Interviewer: How does the starting antibody Fv sit on its target, a FeoA family protein from Parvularcula?

Target: MTPLHQLRRGETGRIATINEDDDALIADLADAGFHVGEVIELLERGAIGGTPLAVRVGRAIVAVRRREATAIMVERT

Starting design: VH: EVQLVESGGGLVQPGGSLRLSCAASGFPLRHGEMSWVRQAPGKGLEWVASIDPSDDSTDYADSVKGRFTISADTSKNTAYLQMNSLRAEDTAVYYCARITRVYLALDLWGQGTLVTVSS VL: DIQMTQSPSSLSASVGDRVTITCRASQDIFYFLAWYQQKPGKAPKLLIYSASSLRSGVPSRFSGSGSGTDFTLTISSLQPEDFATYYCQQLHDDRLTFGQGTKVEIK

Here is the predicted structure of the unmutated complex.
């Protein structure tokens, strides 16, 4: 199990846990399709500090920053 | 129920100063980044400044660098824009907006506050 | 800074028309682009994030496409409430540059 931000471009993972306590952020992640069991793909990294990350989740492409990318734990698929 | 409310706009003479406030409610300010975006009358949107309240890192448009200072007080859930050495070209409606950490976009905007710099 | 160039600057269209607005970045911004709608006297409103992802509550007649440097906002069947000014914005770096805007007017 590894943080999302440690995936490489083109790797996929299944969301195992989301380690976040902020209810508003949890709701935003859920609305964007980040649920336990969902498969995600890392598409690109931003130029500054390797963030934000562009990820595919379900039908959406979502940008996440390092806090969110550290909180989302995946198992590589 | 989430919202941003700007205040502090008004009429000021060239060379003067104003401080704008952006009060956040319904979410903690530390959750995301805050930006100020301005719009001169009849013109497009211009990004002015941003702050990440988690580490106080800031960035500024070249047109305001050295004159404007963005800050945040997470205990008051409020961001600020200190504007010094104001010029006529700073006349605009000033919006504060939240940069979402999930979508990476300005997903929540205040109503704007008008700053007029005129003799 | 990354320059964002919108085309056209303005257009006139009728209800029911397909409308296409383009946005070009001066360098590769991957998927880090948003589209906003602004009506007179109002704050801008987010339509599309990550180039193609529709914000919750935005009508499905709006769509975004593109990656890299060339991006498109499409309104498949223009409605009366869509007469507004549209802006693209890059969020690839910390300087968050906007396009100059595209005004969509009633014909």
């Amino acid at each position: 199990m590894t943080p999302l931000h440690q995936l490489r471009r083109g790797e996929t993972g299944r969301i195992a846990t989301i380690n976040e306590d902020d209810d508003a952020l949890i709701a935003d992640l859920a609305d964007a399709g980040f649920h336990v069991g969902e498969v995600i793909e890392l598409l690109e990294r931003g130029a500054i500090g390797g963030t934000p990350l562009a990820v595919r989740v379900g039908r959406a492409i979502v940008a996440v920053r390092r806090r969110e990318a550290t909180a989302i734990m995946v198992e590589r698929t | 129920e989430v919202q941003l409310v700007e205040s502090g706009g008004g009429l000021v003479q060239p060379g003067g100063s104003l401080r704008l406030s952006c009060a956040a409610s319904g979410f903690p300010l530390r959750h995301g980044e805050m930006s100020w975006v301005r719009q001169a009358p009849g013109k497009g949107l211009e990004w002015v400044a941003s702050i990440d309240p988690s580490d106080d890192s800031t960035d500024y448009a070249d047109s305001v660098k050295g004159r404007f200072t963005i800050s945040a007080d997470t205990s008051k859930n409020t961001a600020y824009l200190q504007m010094n050495s104001l010029r006529a070209e700073d006349t605009a409606v000033y919006y504060c907006a939240r940069i979402t950490r999930v979508y990476l976009a300005l997903d929540l905007w205040g109503q704007g506050t008008l700053v007029t710099v005129s003799s | 800074d990354i320059q964002m160039t919108q085309s056209p600057s303005s257009l006139s269209a009728s209800v029911g028309d397909r409308v296409t607005i383009t946005c070009r970045a001066s360098q590769d911004i991957f998927y880090f682009l948003a589209w906003y709608q602004q009506k007179p006297g109002k704050a801008p409103k987010l339509l599309i994030y990550s180039a193609s992802s529709l914000r919750s509550g935005v009508p499905s007649r709006f769509s975004g496409s593109g990656s890299g440097t060339d991006f498109t906002l499409t309104i498949s069947s223009l409605q009366p409430e869509d007469f507004a000014t549209y802006y693209c914005q890059q969020l690839h770096d910390d300087r968050l540059t906007f396009g100059q805007g595209t005004k969509v007017e009633i014909k």

Designer: Every structure and binding change here is computed, not measured, and numbering runs sequentially along each chain. Heavy-chain Val102, Tyr103 and Leu104 cover target Asp28, Leu29, Ala32, Pro52 and Ala63, while heavy-chain Glu33 pairs with target Arg65. Light-chain Phe30, Tyr31 and Phe32 lie against the target's strands.

Interviewer: What does heavy-chain Val102→Phe do?

Designer: Predicted affinity is essentially unchanged, so valine stays. The ring additionally reaches target Leu25, Ala32 and Glu68, but heavy-chain His31 and light-chain Phe32 lose some packing, perhaps cancelling the gain.

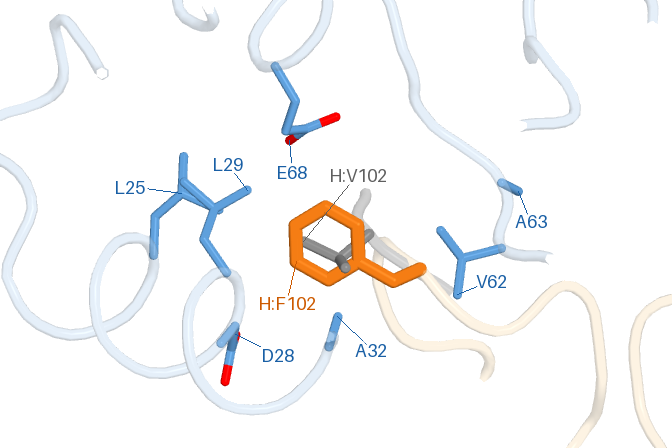
Heavy-chain Val102→Phe, with the old side chain gray, the new one orange, and target residues including Leu25, Leu29 and Glu68 blue. Throughout, dashed lines are the polar contacts of just the one model drawn; the description keeps to bonds found in a majority of the models.

Interviewer: And heavy-chain His31→Phe?

Designer: It is predicted to bind more weakly. Histidine rests on the target helix at Ala24 and Leu25. The variant cannot be placed reliably, so the cause is unclear.

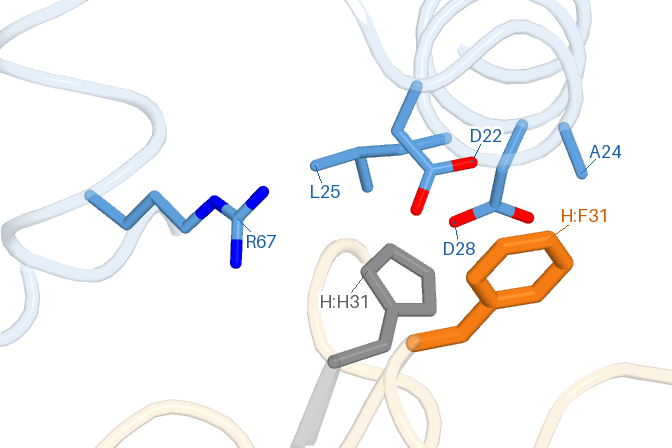
Heavy-chain His31→Phe near target Ala24 and Leu25.

Interviewer: What about light-chain Tyr49→Asp?

Designer: Predicted affinity rises, making this the best design so far. The framework tyrosine only grazes target Ala60, Ile61 and Val62, and aspartate holds no lasting contact. The benefit may be indirect: heavy-chain Asp52 and Arg101 gain salt bridges to target Arg67 and Asp22, respectively.

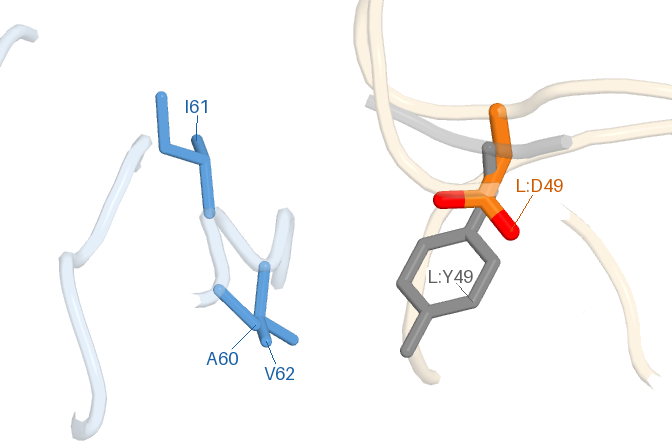
Light-chain Tyr49→Asp near target Ala60, Ile61 and Val62.

Interviewer: How does heavy-chain Val102→Phe fare on that background?

Designer: It comes out behind in the prediction, without a dependable pose. Valine now fits against target Asp28, Leu29 and Val64, where a ring may be harder to accommodate.

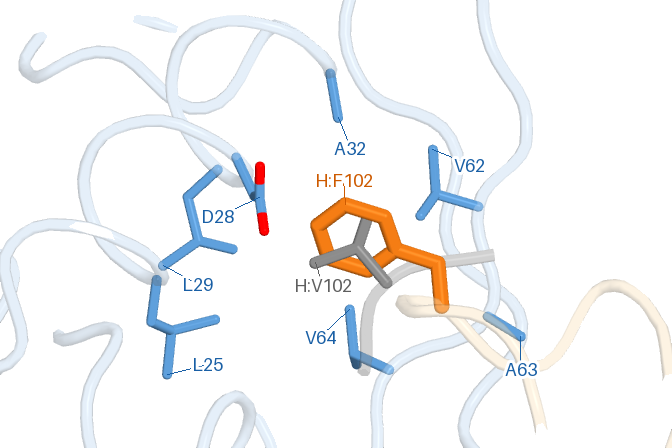
Heavy-chain Val102→Phe near target Asp28, Leu29 and Val64.

Interviewer: And light-chain Phe30→Leu?

Designer: Predicted affinity falls. Leucine keeps contact with target Glu44 and adds Arg45, but the heavy chain's bonds to target Arg67 disappear, and light-chain Tyr31 leaves target Leu43. The ring may help seat the whole antibody.

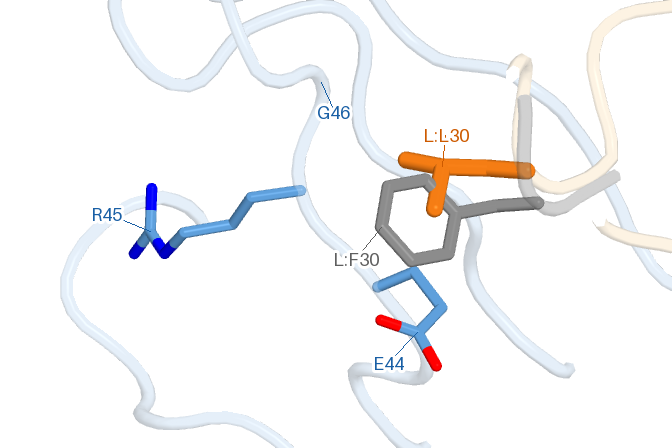
Light-chain Phe30→Leu near target Glu44 and Arg45.

Interviewer: What of heavy-chain Asp52→Glu + Tyr103→Asn + light-chain Leu91→Tyr?

Designer: This variant is predicted to bind more tightly, and all three mutations carry forward. Glutamate keeps the salt bridge to target Arg67 and adds packing. Asparagine gives up target Ala32 but retains the backbone pairing with Ala63, and its amide also hydrogen-bonds to that backbone. The new tyrosine merely brushes target Pro52 and Ala63. No single mutation can take the credit.

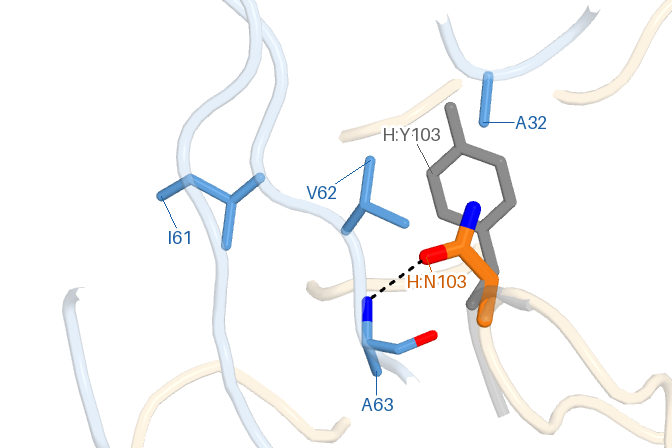
Heavy-chain Tyr103→Asn near target Ala32, Val62 and Ala63.

Interviewer: And heavy-chain Glu52→Asp + Val102→Tyr + Asn103→His?

Designer: Predicted affinity falls sharply, and no trustworthy pose emerges. Tyrosine may crowd target Asp28 and Leu29, and histidine may not reproduce the amide's bond to Ala63.

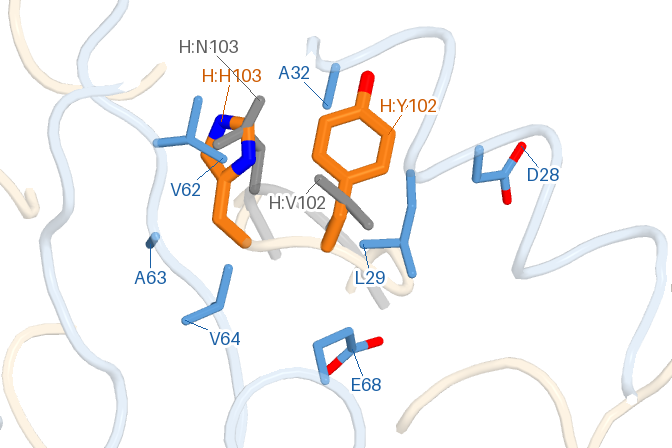
Heavy-chain Val102→Tyr + Asn103→His near target Asp28, Leu29 and Ala63.

Interviewer: What about heavy-chain Asn103→Tyr + light-chain Tyr31→Ala + Phe32→His?

Designer: It comes out far behind in the prediction. Its placement is uncertain, but it removes the amide and plausibly weakens aromatic packing on target Ile61, Pro52 and Ala54.

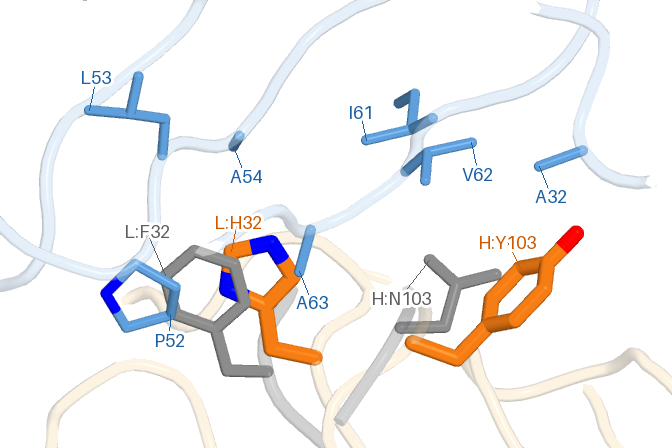
Light-chain Phe32→His + heavy-chain Asn103→Tyr near target Pro52, Ala54 and Ala63.

Interviewer: And heavy-chain Ser54→Arg?

Designer: It comes out ahead in the prediction and becomes the best design so far. Serine has no stable partner, whereas arginine reaches target Glu68 for a salt bridge and lies against Arg67 despite their like charges. Heavy-chain Asp55 replaces heavy-chain Glu52 as that arginine's partner, possibly easing the repulsion.

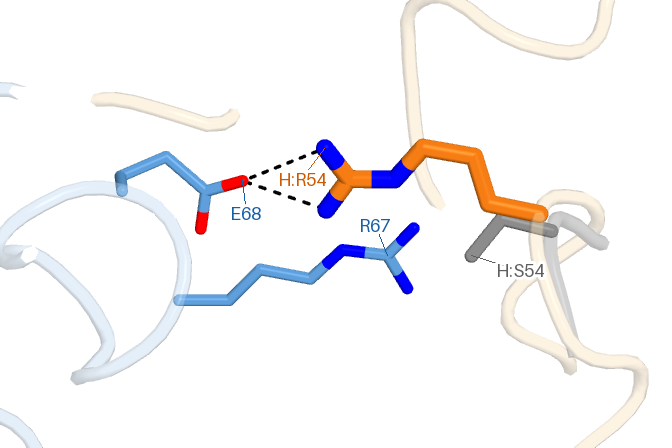
Heavy-chain Ser54→Arg near target Arg67 and Glu68.

Interviewer: What does heavy-chain Val102→Leu + light-chain Ser50→Ala + His92→Leu do?

Designer: It is predicted to bind much more weakly. The heavy-chain leucine adds target Val62 and Val64, but the light-chain replacements lose hydrogen bonds to target Ile61 and Thr51. The antibody shifts, and heavy-chain Asn103 loses its backbone pairing. Extra packing seems a poor trade for those bonds.

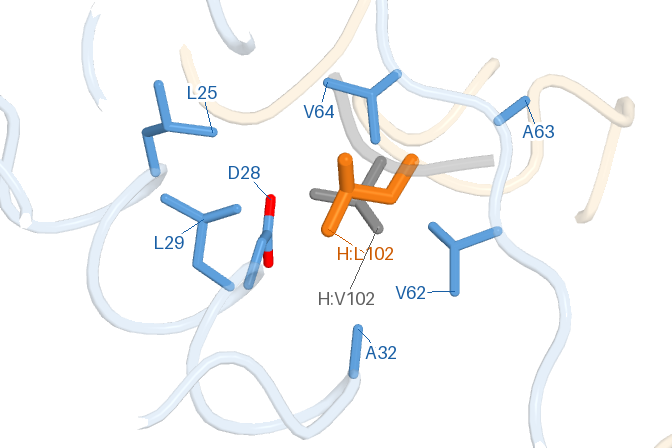
Heavy-chain Val102→Leu near target Leu29, Val62 and Val64.

Interviewer: And heavy-chain Asp55→Glu?

Designer: Predicted affinity falls. The longer acid touches target Arg67 but cedes the salt bridge to heavy-chain Glu52, while heavy-chain Arg54 loses its packing there. Length appears to matter as well as charge.

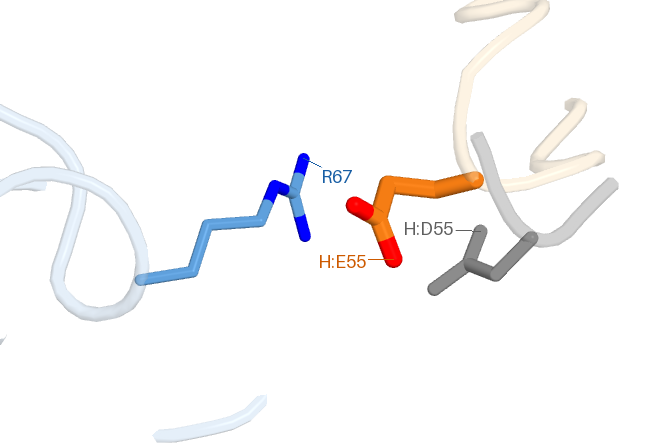
Heavy-chain Asp55→Glu near target Arg67.

Interviewer: How about heavy-chain Arg54→Asp + Asn103→Ile + light-chain Phe32→Arg?

Designer: The prediction puts it far behind, with no reliable structure. Aspartate could repel target Glu68, isoleucine lacks the amide that bonds to Ala63, and arginine brings charge to the nonpolar patch around target Pro52. Any could contribute.

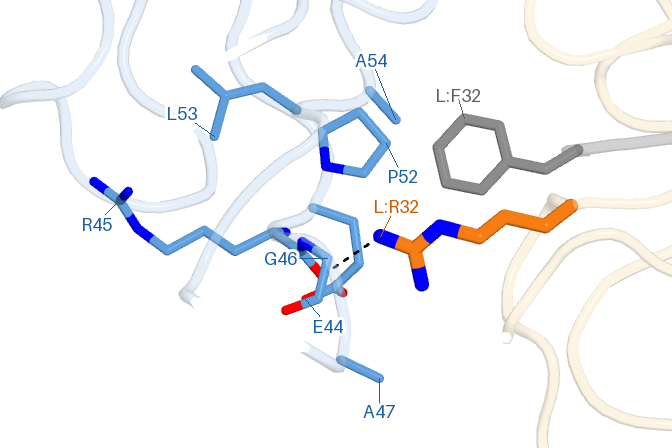
Light-chain Phe32→Arg near target Glu44, Pro52 and Ala54.

Interviewer: And light-chain Arg55→Gln?

Designer: Predicted binding stays about level, and the mutation is not kept. Neither side chain makes lasting contact with the target.

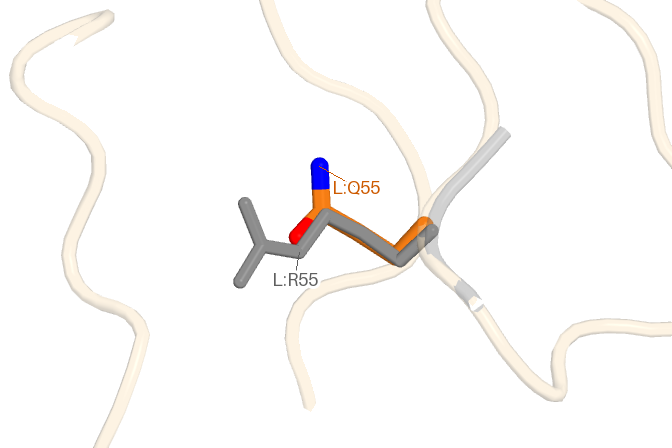
Light-chain Arg55→Gln, with no target residue close enough to show.

Interviewer: What of heavy-chain His31→Ser + Asn103→Trp + light-chain Phe32→Met?

Designer: It is predicted to bind more weakly. Serine only skims target Ala24, tryptophan regains Ala32 but loses the side-chain bond to Ala63, and methionine trades target Ala63 for Leu53. Their effects cannot be separated.

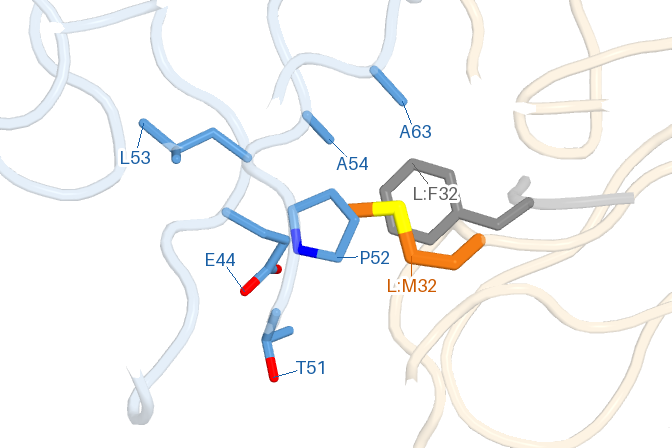
Light-chain Phe32→Met near target Pro52, Leu53 and Ala63.

Interviewer: And heavy-chain Arg101→His + Leu104→Gln + light-chain Phe32→Tyr?

Designer: Predicted affinity falls steeply, and the pose is unresolved. Leucine and phenylalanine both cover target Pro52 and Ala63, which may disfavor more polar replacements. Histidine may also miss arginine's reach to target Leu25 and Glu68.

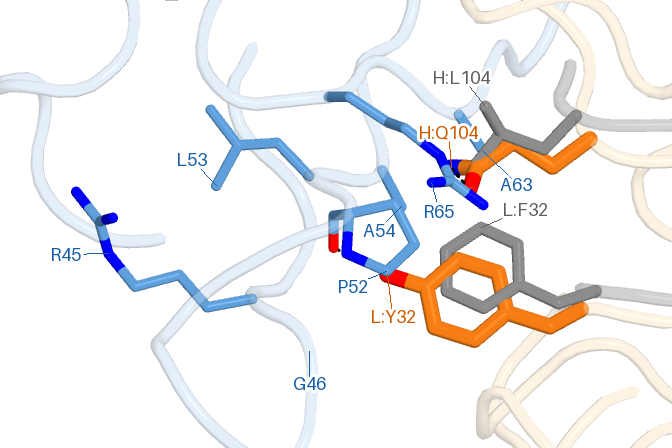
Light-chain Phe32→Tyr + heavy-chain Leu104→Gln near target Pro52, Ala63 and Arg65.

Interviewer: What about heavy-chain Leu104→Phe + light-chain Phe30→Arg + Tyr31→Phe?

Designer: It is predicted to bind far more weakly. The heavy-chain ring adds target Val64, and light-chain Phe31 keeps target Ile61. Arginine swaps packing on target Leu43 and Ala54 for a salt bridge to Glu44, while heavy-chain Arg54 loses its bridge to target Glu68. Those losses may outweigh the gains.

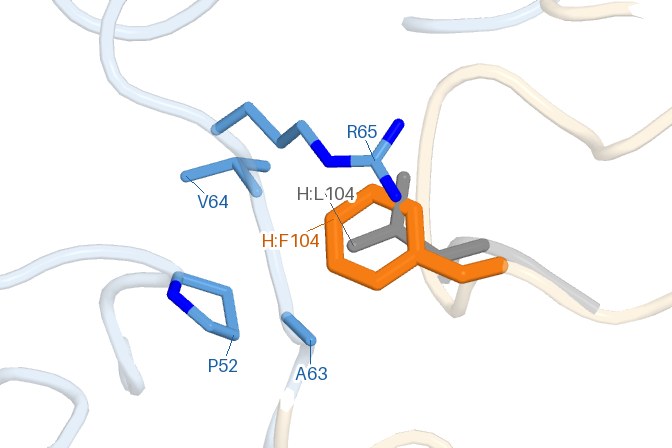
Heavy-chain Leu104→Phe near target Pro52, Ala63 and Val64.

Interviewer: And light-chain Phe30→Pro + Tyr31→Phe + Asp93→Arg?

Designer: That variant comes out behind in the prediction. Proline leaves target Leu43 and Ala54 for Glu44, phenylalanine spreads onto Leu43 and Glu44, and arginine, like the aspartate, hardly reaches the target. Heavy-chain Asn103 also loses its side-chain bond to target Ala63, which may contribute.

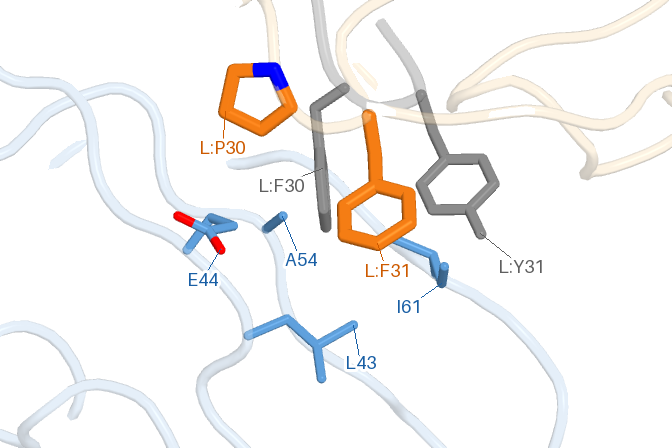
Light-chain Phe30→Pro + Tyr31→Phe near target Leu43, Glu44 and Ile61.

Interviewer: Which design is best overall?

Designer: The one carrying heavy-chain Asp52→Glu + Ser54→Arg + Tyr103→Asn + light-chain Tyr49→Asp + Leu91→Tyr. It is predicted to bind far more tightly than the start, with moderate confidence in its interface.

Final design: VH: EVQLVESGGGLVQPGGSLRLSCAASGFPLRHGEMSWVRQAPGKGLEWVASIEPRDDSTDYADSVKGRFTISADTSKNTAYLQMNSLRAEDTAVYYCARITRVNLALDLWGQGTLVTVSS VL: DIQMTQSPSSLSASVGDRVTITCRASQDIFYFLAWYQQKPGKAPKLLIDSASSLRSGVPSRFSGSGSGTDFTLTISSLQPEDFATYYCQQYHDDRLTFGQGTKVEIK

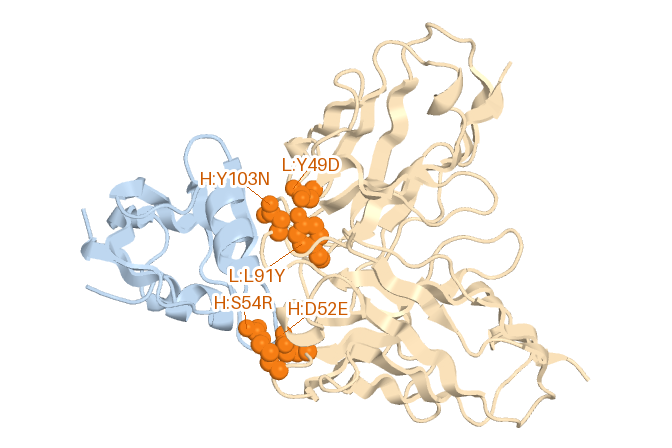
The final complex, with the target pale blue, the binder pale orange and side chains that differ from the start as orange spheres.

Interviewer: What does this target want from a binder?

Designer: The predictions favor a nonpolar center: compact heavy-chain Val102 against the target helix, heavy-chain Leu104 and light-chain Phe32 over target Pro52 and Ala63, and aromatics at light-chain positions 30 and 31. They also favor small polar side chains, heavy-chain Asn103 and light-chain Ser50, bonding to the target strand's backbone. Around these, heavy-chain Glu33 and light-chain Asp94 pair with target Arg65, heavy-chain Asp55 with target Arg67, and heavy-chain Arg54 with target Glu68.

They discourage enlarging heavy-chain Val102, lengthening heavy-chain Asp55, putting phenylalanine at heavy-chain position 31, or replacing light-chain Phe30. They also lean against replacing heavy-chain Asn103, heavy-chain Leu104 or light-chain Phe32, though that evidence comes only from combined mutations.